Substitutions in a nanobody against a DUF3088 protein

The target is a DUF3088 domain-containing protein from Bacteroidota, possibly one domain of a longer chain. Its site consists of a strand around F80, the acidic loop residues E76 and D77, and a helix carrying D85, A86, Q89 and H90.

Target sequence: MMEKLFLLKPDFQDVNRDAETKYFCPPCALIEGVLSFYPKLRNELAITYVDFVRPRPAIIELIGEENQGCPVLVLEDGSFLNETDAIIQHLTENYKIGQAH

Starting nanobody: QVQLVESGGGVVQTGDSLMLSCTVSGHTSSVAGTGWFRQTPRKQREFVAAIISKTGITIYGNSVKGRFTVSRDNAKNMVYLRMNSLKPEDTAVYFCAVVVRKGYNILDAKNYDYWGQGTQVTVSS

In silico complex, binder last:
Amino acid sequence: MMEKLFLLKPDFQDVNRDAETKYFCPPCALIEGVLSFYPKLRNELAITYVDFVRPRPAIIELIGEENQGCPVLVLEDGSFLNETDAIIQHLTENYKIGQAH
Amino acid sequence: QVQLVESGGGVVQTGDSLMLSCTVSGHTSSVAGTGWFRQTPRKQREFVAAIISKTGITIYGNSVKGRFTVSRDNAKNMVYLRMNSLKPEDTAVYFCAVVVRKGYNILDAKNYDYWGQGTQVTVSS
Repeated sequence: MMEKLFLLKPDFQDVNRDAETKYFCPPCALIEGVLSFYPKLRNELAITYVDFVRPRPAIIELIGEENQGCPVLVLEDGSFLNETDAIIQHLTENYKIGQAH
Repeated sequence: QVQLVESGGGVVQTGDSLMLSCTVSGHTSSVAGTGWFRQTPRKQREFVAAIISKTGITIYGNSVKGRFTVSRDNAKNMVYLRMNSLKPEDTAVYFCAVVVRKGYNILDAKNYDYWGQGTQVTVSS
């Protein structure tokens, strides 16, 4: 069963900051960079891009309403990692890619 | 319903190795994962390492990666933390903890349901 990675779509708006400004998620962009360096990961992970605005139903269904933050990696047993460097470490150890320097 | 006992703590020198043990008893078939956390008096509990029951996947905190190894012996219901290349910064009370539920944040101490009493590790410079 494939592990599931959730990332925010780029170019989102945040009305609590500035309704006309578009943003991206820097932690998600870092992980997207790893996917860009190691494109085989796109075939080994179930990657879903979600909208900024909550609720995020795809995440809620797996790990609950309290855990909708991105990036998040959901493992086979339903446990999850929601920290960028922990996600990258897990990928380096279990998916045969380079180490983070 | 699940009881945890840590052992193996003590006073060691910088550069030494030490192995901690966690004996898990009670309803052990319900355990989804086992983690090690550590605490100093002025800080929140820090995630150290974990092992997932179903897969055997191990996760390590950044400060211990490459130096510490978590492992298990399912026949004895034991989980181990082998600590190499110890530094004064590793001085803490070390706790083992287990999760008995679905869907948990591996890194988050608040997601762990049962805790041991802790064992002190002191690393002298």

Numbering runs sequentially along each chain rather than following an antibody scheme. All structures and effects here are model predictions, plausible but unverified by experiment. Every substitution is in the binder, and each variant is made from the best design so far, called the working design.

At the start, the binder's CDR3 pairs backbone to backbone with target F80. CDR2 meets the acidic loop and H90, while framework residues Y60, N62 and K65 reach the helix.

The K54→Y/L107→E variant is predicted to bind far more weakly than the working design. K54 in CDR2 forms a salt bridge with target E76, and L107 in CDR3 packs against target L81, E83 and A86. The variant has no reliable pose. Losing the bridge and placing a carboxylate beside E83 could both contribute.

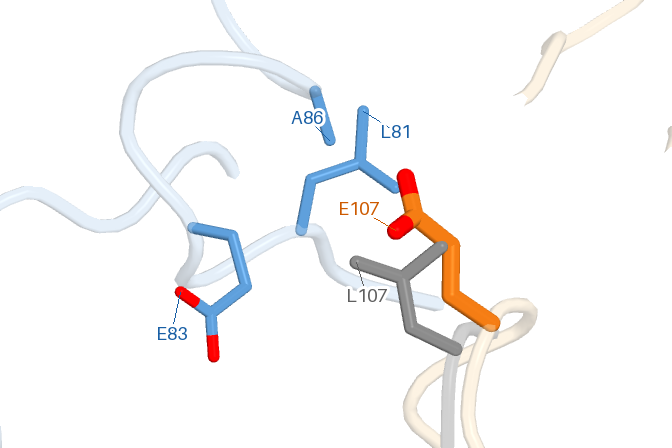
L107→E near target L81, E83 and A86, with the old side chain gray, the new one orange and target residues blue. These views use one predicted model apiece and draw its polar contacts as dashes; the text goes by what most predictions agree on, which may be fewer bonds.

With I57→T/Y104→F, the modelled complex is much less stable. In CDR2, I57 rests against target H90, which the smaller, polar threonine only grazes. In CDR3, F104 keeps the tyrosine's contact with target S79 and its backbone bond to F80. The visible loss is at 57, though the missing hydroxyl may also matter.

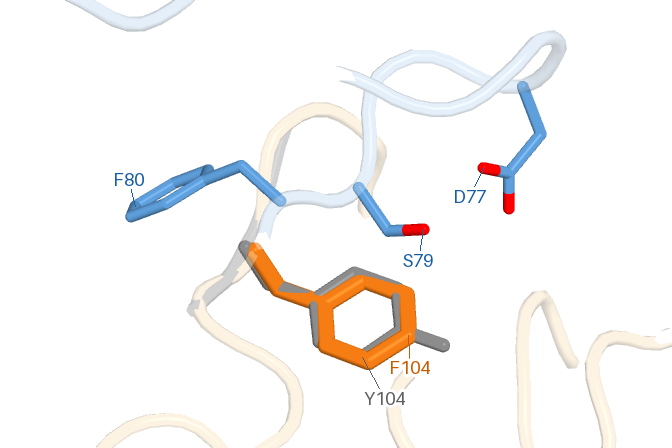
Y104→F with target D77, S79 and F80.

Computationally, I57→L alone looks like a major downgrade. Leucine is as hydrophobic as isoleucine, yet it merely brushes target E3, H90 and N94. Packing against H90 seems to depend on isoleucine's particular shape.

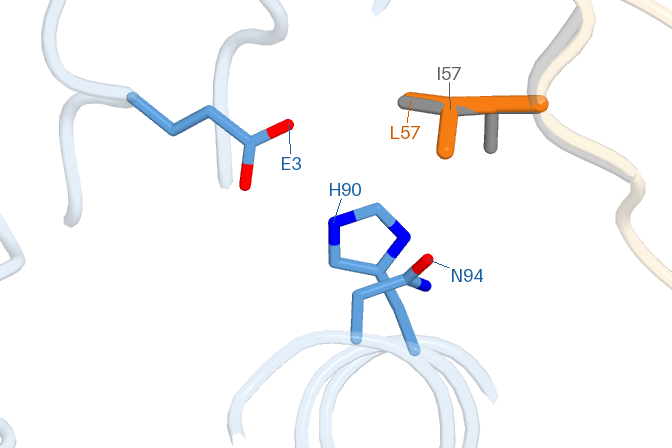
I57→L with target E3, H90 and N94.

For I59→L/I106→D, the predicted verdict is strongly destabilizing. I59 in CDR2 only skims target L81, whereas I106 in CDR3 lies against S79 and L81 and bonds to the F80 backbone. No dependable pose emerges. A charge against L81 is a plausible cause, but the substitutions are not separated.

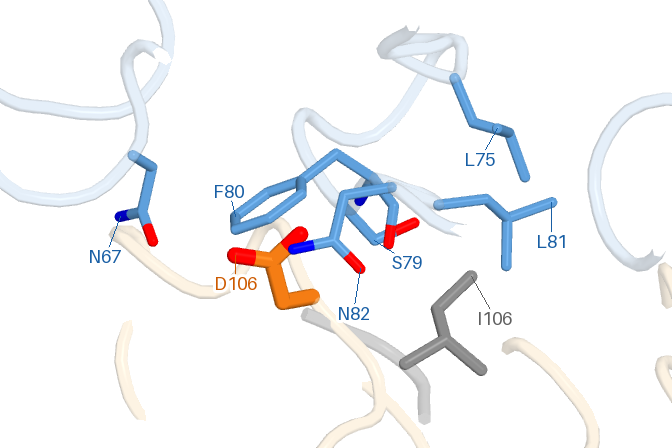
I106→D laid onto the earlier design's pose, with target S79, F80 and L81.

With N105→L, the binder likely ranks far below the working design. This CDR3 asparagine sits against target F80 and hydrogen-bonds to N82. Leucine's side chain cannot make that bond, which may be why the model finds no firm placement.

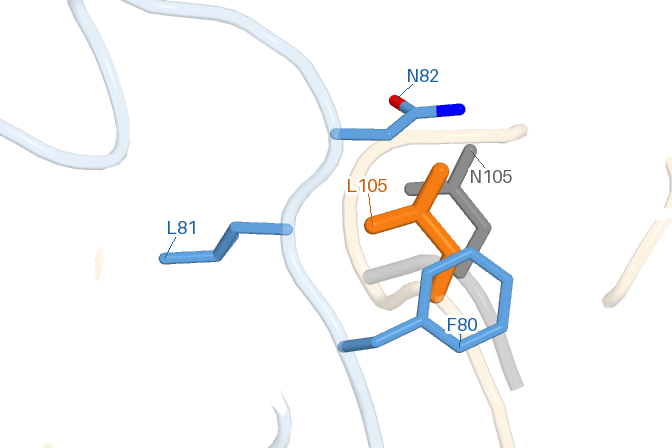
N105→L laid onto the earlier design's pose, with target F80, L81 and N82.

The G103→L variant has much weaker predicted binding. G103 in CDR3 lightly touches target G78, S79 and F80, and with leucine the pose becomes uncertain. A large side chain may crowd the neighboring backbone pairing.

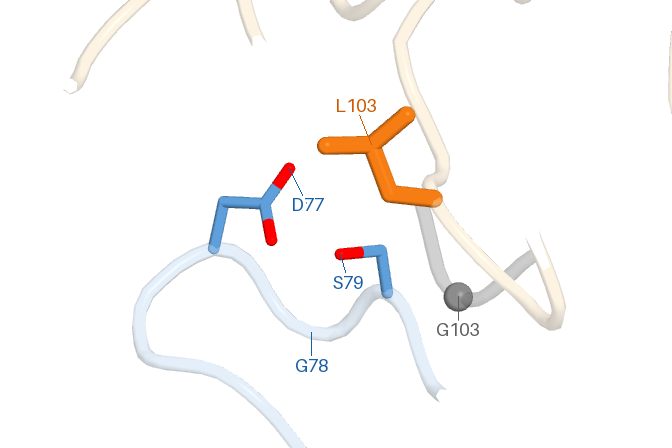
G103→L laid onto the earlier design's pose, with target D77, G78 and S79.

Given T55→H/Y104→K, the complex is expected to be far less stable. T55 in CDR2 leans on target E76, and Y104 covers S79. The variant cannot be placed reliably, so whether the bulkier histidine or the lost aromatic ring is responsible remains open.

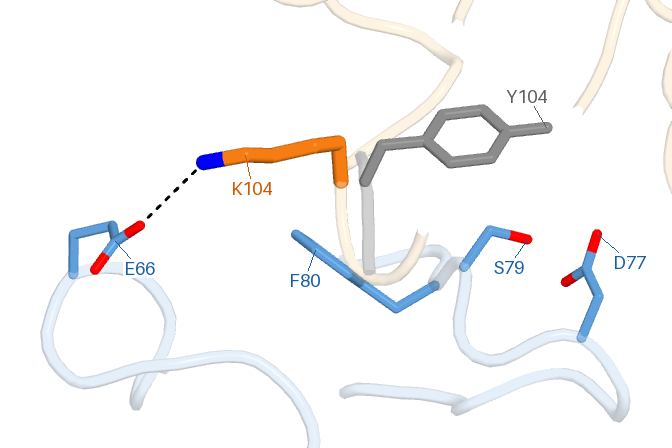
Y104→K with target E66, D77, S79 and F80.

In the model, K54→G/N105→D looks like a downgrade. Aspartate, shaped much like asparagine, preserves the contacts with target F80 and N82. Glycine gives up the E76 salt bridge and the D77 contact, and binder T55 leaves E76 too. That suggests a cost in CDR2, without clearing the new charge at 105.

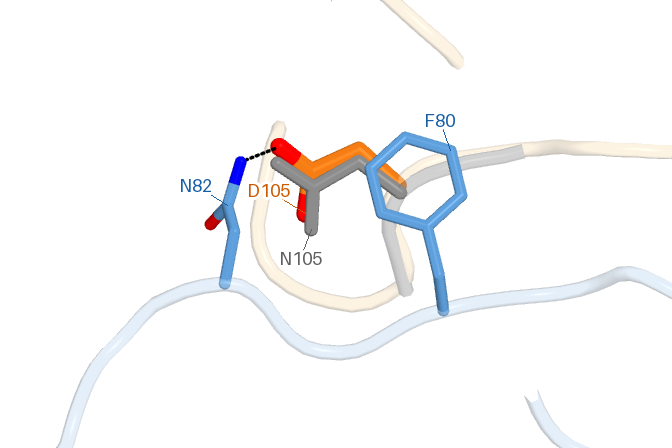
N105→D with target F80 and N82.

The pair G103→R/I106→T is predicted to destabilize binding severely. It puts a long, charged side chain where glycine skirts the target strand, and a polar one where isoleucine meets L81. Either could account for the lack of a trustworthy pose.

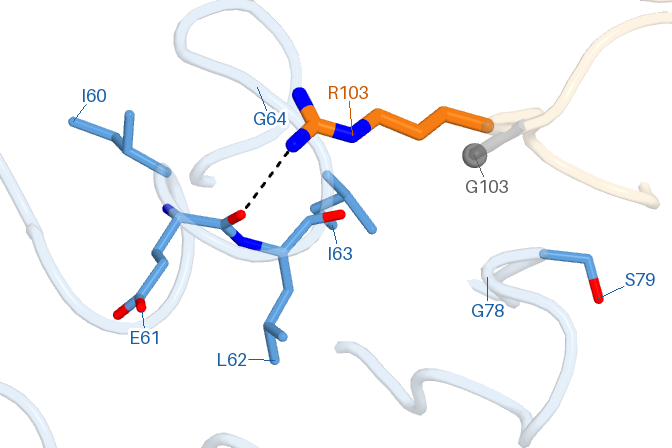
G103→R with target L62, I63, G64, G78 and S79.

With G103→A, the binder likely ranks above the working design. Where glycine only grazes the strand, alanine packs against target I63. There appears to be room for a methyl group, though not for leucine. This variant becomes the working design.

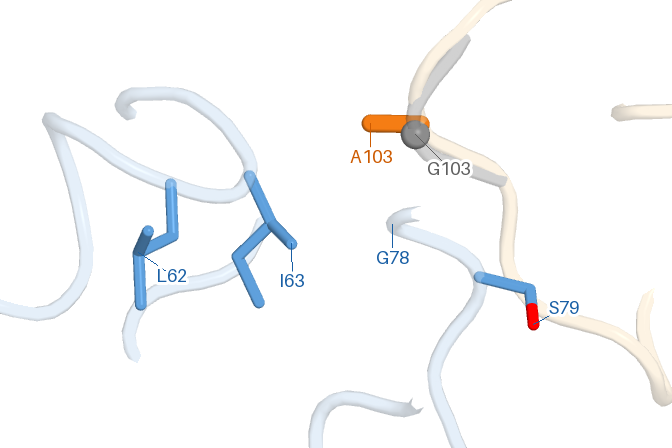
G103→A with target L62, I63, G78 and S79.

Predicted binding for I52→L/L107→I is far weaker. I52 in CDR2 sits against target D77, which leucine hardly reaches. I107 keeps target E83 but loses L81. Both substitutions preserve hydrophobicity, so altered branching is a reasonable suspect.

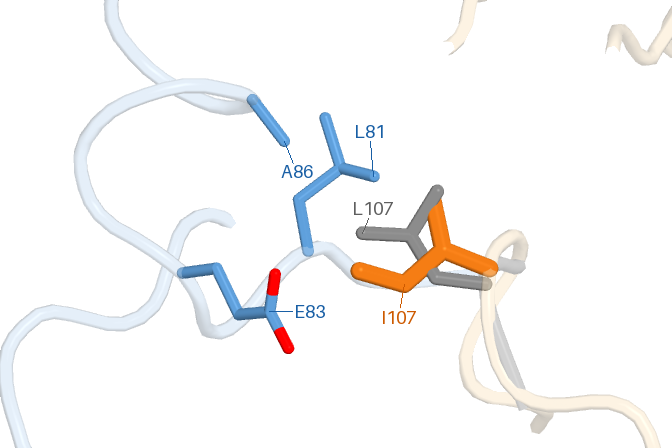
L107→I with target L81, E83 and A86.

If the binder acquires Y104→W/L107→I, the modelled complex is less stable. Tryptophan retains the contacts with target S79 and F80. I107 meets E83 and A86 but again misses L81, and binder K54 loses its salt bridge. The recurring loss of L81 suggests that leucine fits 107 better.

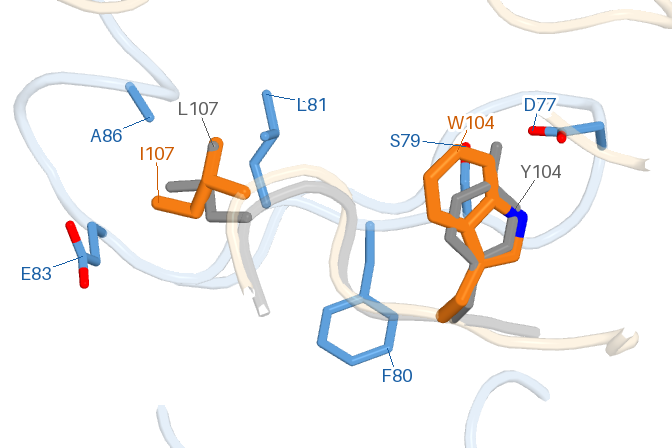
Y104→W/L107→I with target S79, F80, L81, E83 and A86.

By computation, Y104→R/N105→Y is a large step down. Arginine replaces the ring over target S79, and a bulky tyrosine replaces the amide bonded to N82. No clear pose results, perhaps because this stretch must fit closely around F80.

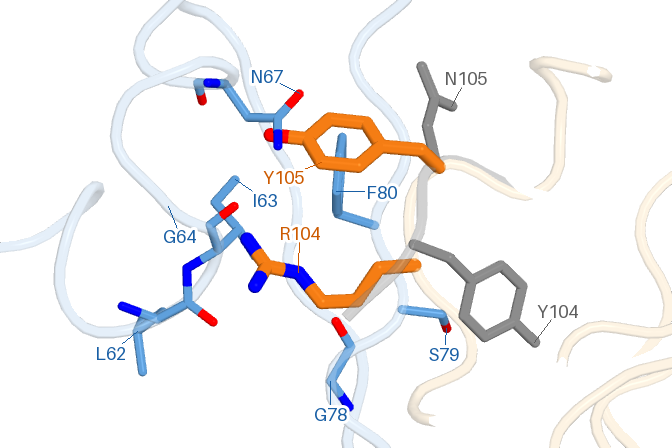
Y104→R/N105→Y laid onto the earlier design's pose, with target I63, S79 and F80.

The forecast for I106→E/L107→W is strongly destabilizing. Both original side chains contact target L81, and the variant has no credible pose. Glutamate brings charge to this nonpolar contact, while tryptophan may be too large.

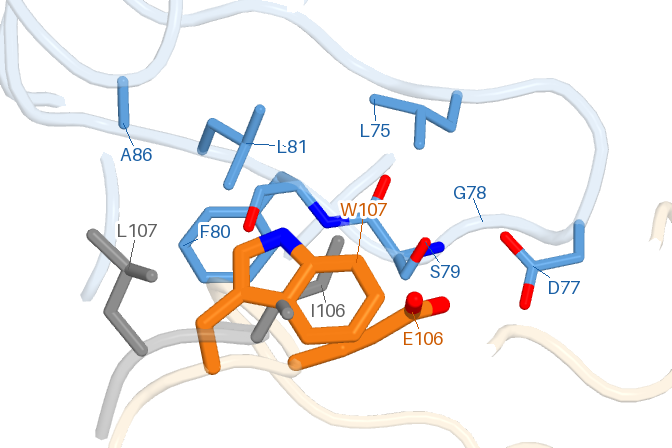
I106→E/L107→W laid onto the earlier design's pose, with target S79, F80, L81 and A86.

With T55→R/N105→F, the binder is expected to rank far lower. Arginine might seem a good partner for target E76, which T55 touches, but the model cannot settle on a pose. Phenylalanine, like leucine before it, has no side-chain group to bond with N82, so the effect of arginine is unknown.

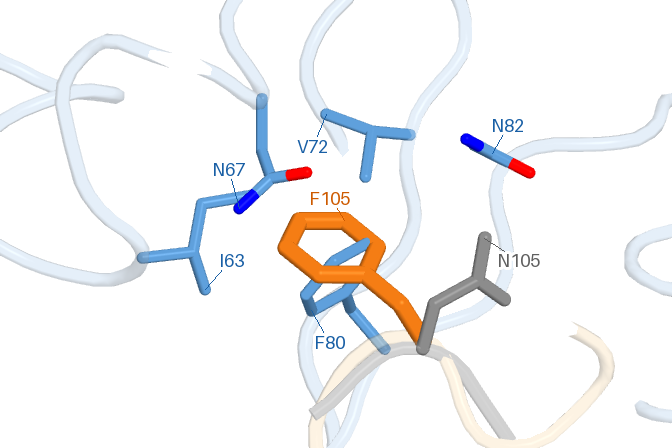
N105→F laid onto the earlier design's pose, with target I63, F80 and N82.

The A103→L/L107→F variant is computed to bind much more weakly. It enlarges both the side chain on target I63 and the one on L81 and E83, and its placement is unreliable. This agrees with the earlier leucine at 103 and says little about phenylalanine.

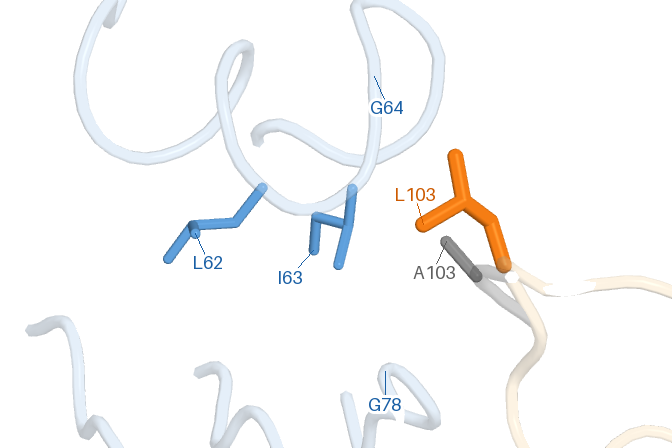
A103→L with target L62, I63, G64 and G78.

With A32→R/Y104→W, the complex is predicted to be more stable. In CDR1, R32 only brushes target D77, as alanine does. W104 keeps the S79 and F80 contacts, and binder I57 gains packing against target L75. A broader ring or a positive charge near the acidic loop could help, but neither is isolated. Both substitutions enter the working design.

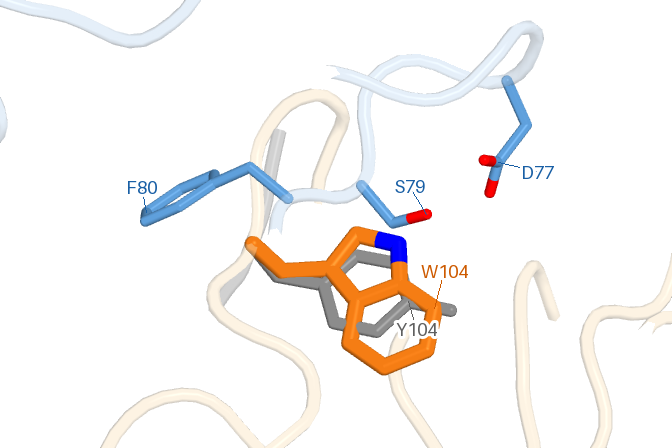
Y104→W with target D77, S79 and F80.

The model rates I52→T/N111→D an upgrade. T52 loosens the contact with target D77, and D111 in CDR3 just reaches F80, where asparagine makes no lasting contact. Binder I59 now packs against target L81, but K54 and T55 let go of the acidic loop, salt bridge included. These contacts do not readily explain the gain. Both substitutions are carried forward.

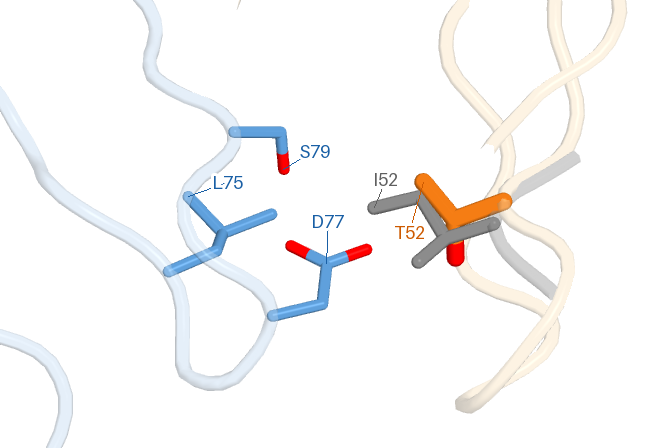
I52→T with target L75, D77 and S79.

For I106→V, the prediction is strongly destabilizing. Valine, one carbon shorter, keeps target L81 and the F80 backbone bond but loses S79. Binder Y60 also loses its backbone bond to target Q89. New contacts, including binder K65 bridging to target E93 and W104 bonding to the G78 backbone, evidently do not compensate. The extra carbon may help seat the whole binder.

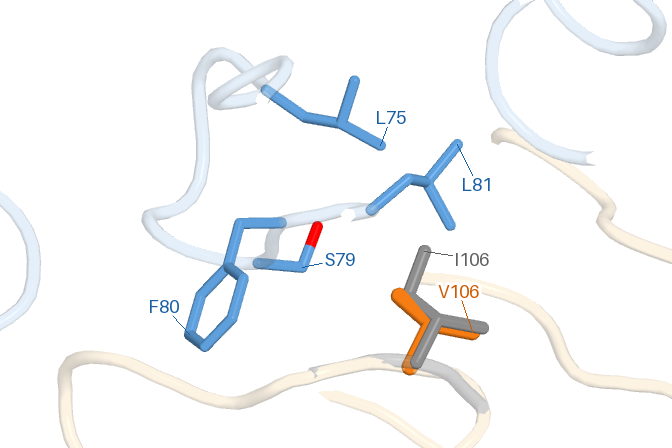
I106→V with target L75, S79, F80 and L81.

The best design overall carries A32→R/I52→T/G103→A/Y104→W/N111→D. It is predicted to bind far better than the starting nanobody, with a confidently modelled interface.

Final sequence: QVQLVESGGGVVQTGDSLMLSCTVSGHTSSVRGTGWFRQTPRKQREFVAAITSKTGITIYGNSVKGRFTVSRDNAKNMVYLRMNSLKPEDTAVYFCAVVVRKAWNILDAKDYDYWGQGTQVTVSS

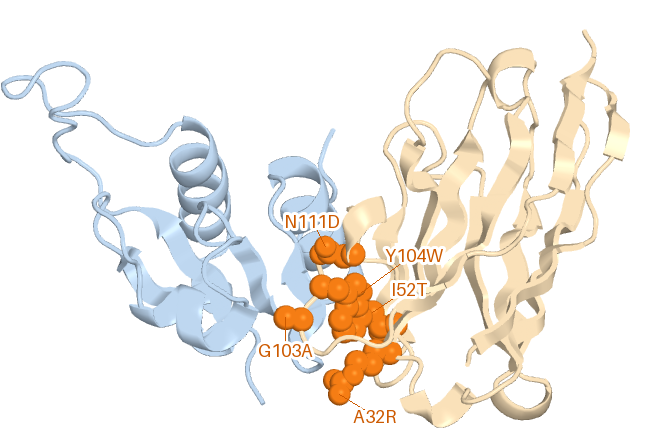
The final complex, with the target pale blue, the binder pale orange and side chains that differ from the start as orange spheres.

The predictions favor a binder whose CDR3 pairs with the target strand, with positions 104 and 106 both bonding to the F80 backbone. They favor alanine at 103 against target I63, an aromatic ring at 104 over S79 (tryptophan in the best design), and a small hydrogen-bonding side chain at 105 for N82. Isoleucine suits 106, spanning S79 and L81, and leucine suits 107, beside E83 and A86. Outside CDR3, they favor keeping I57 and I59 against target L75, L81 and H90, along with the unvaried Y60, N62 and K65 facing D85 and Q89. The K54 salt bridge appears dispensable in the final design.

The clearest things to avoid are bulk at 103, a hydrophobic replacement at 105, and even conservative changes at 57 and 106. Charges at 104, 106 and 107 also look unfavorable, though they appear only alongside other substitutions.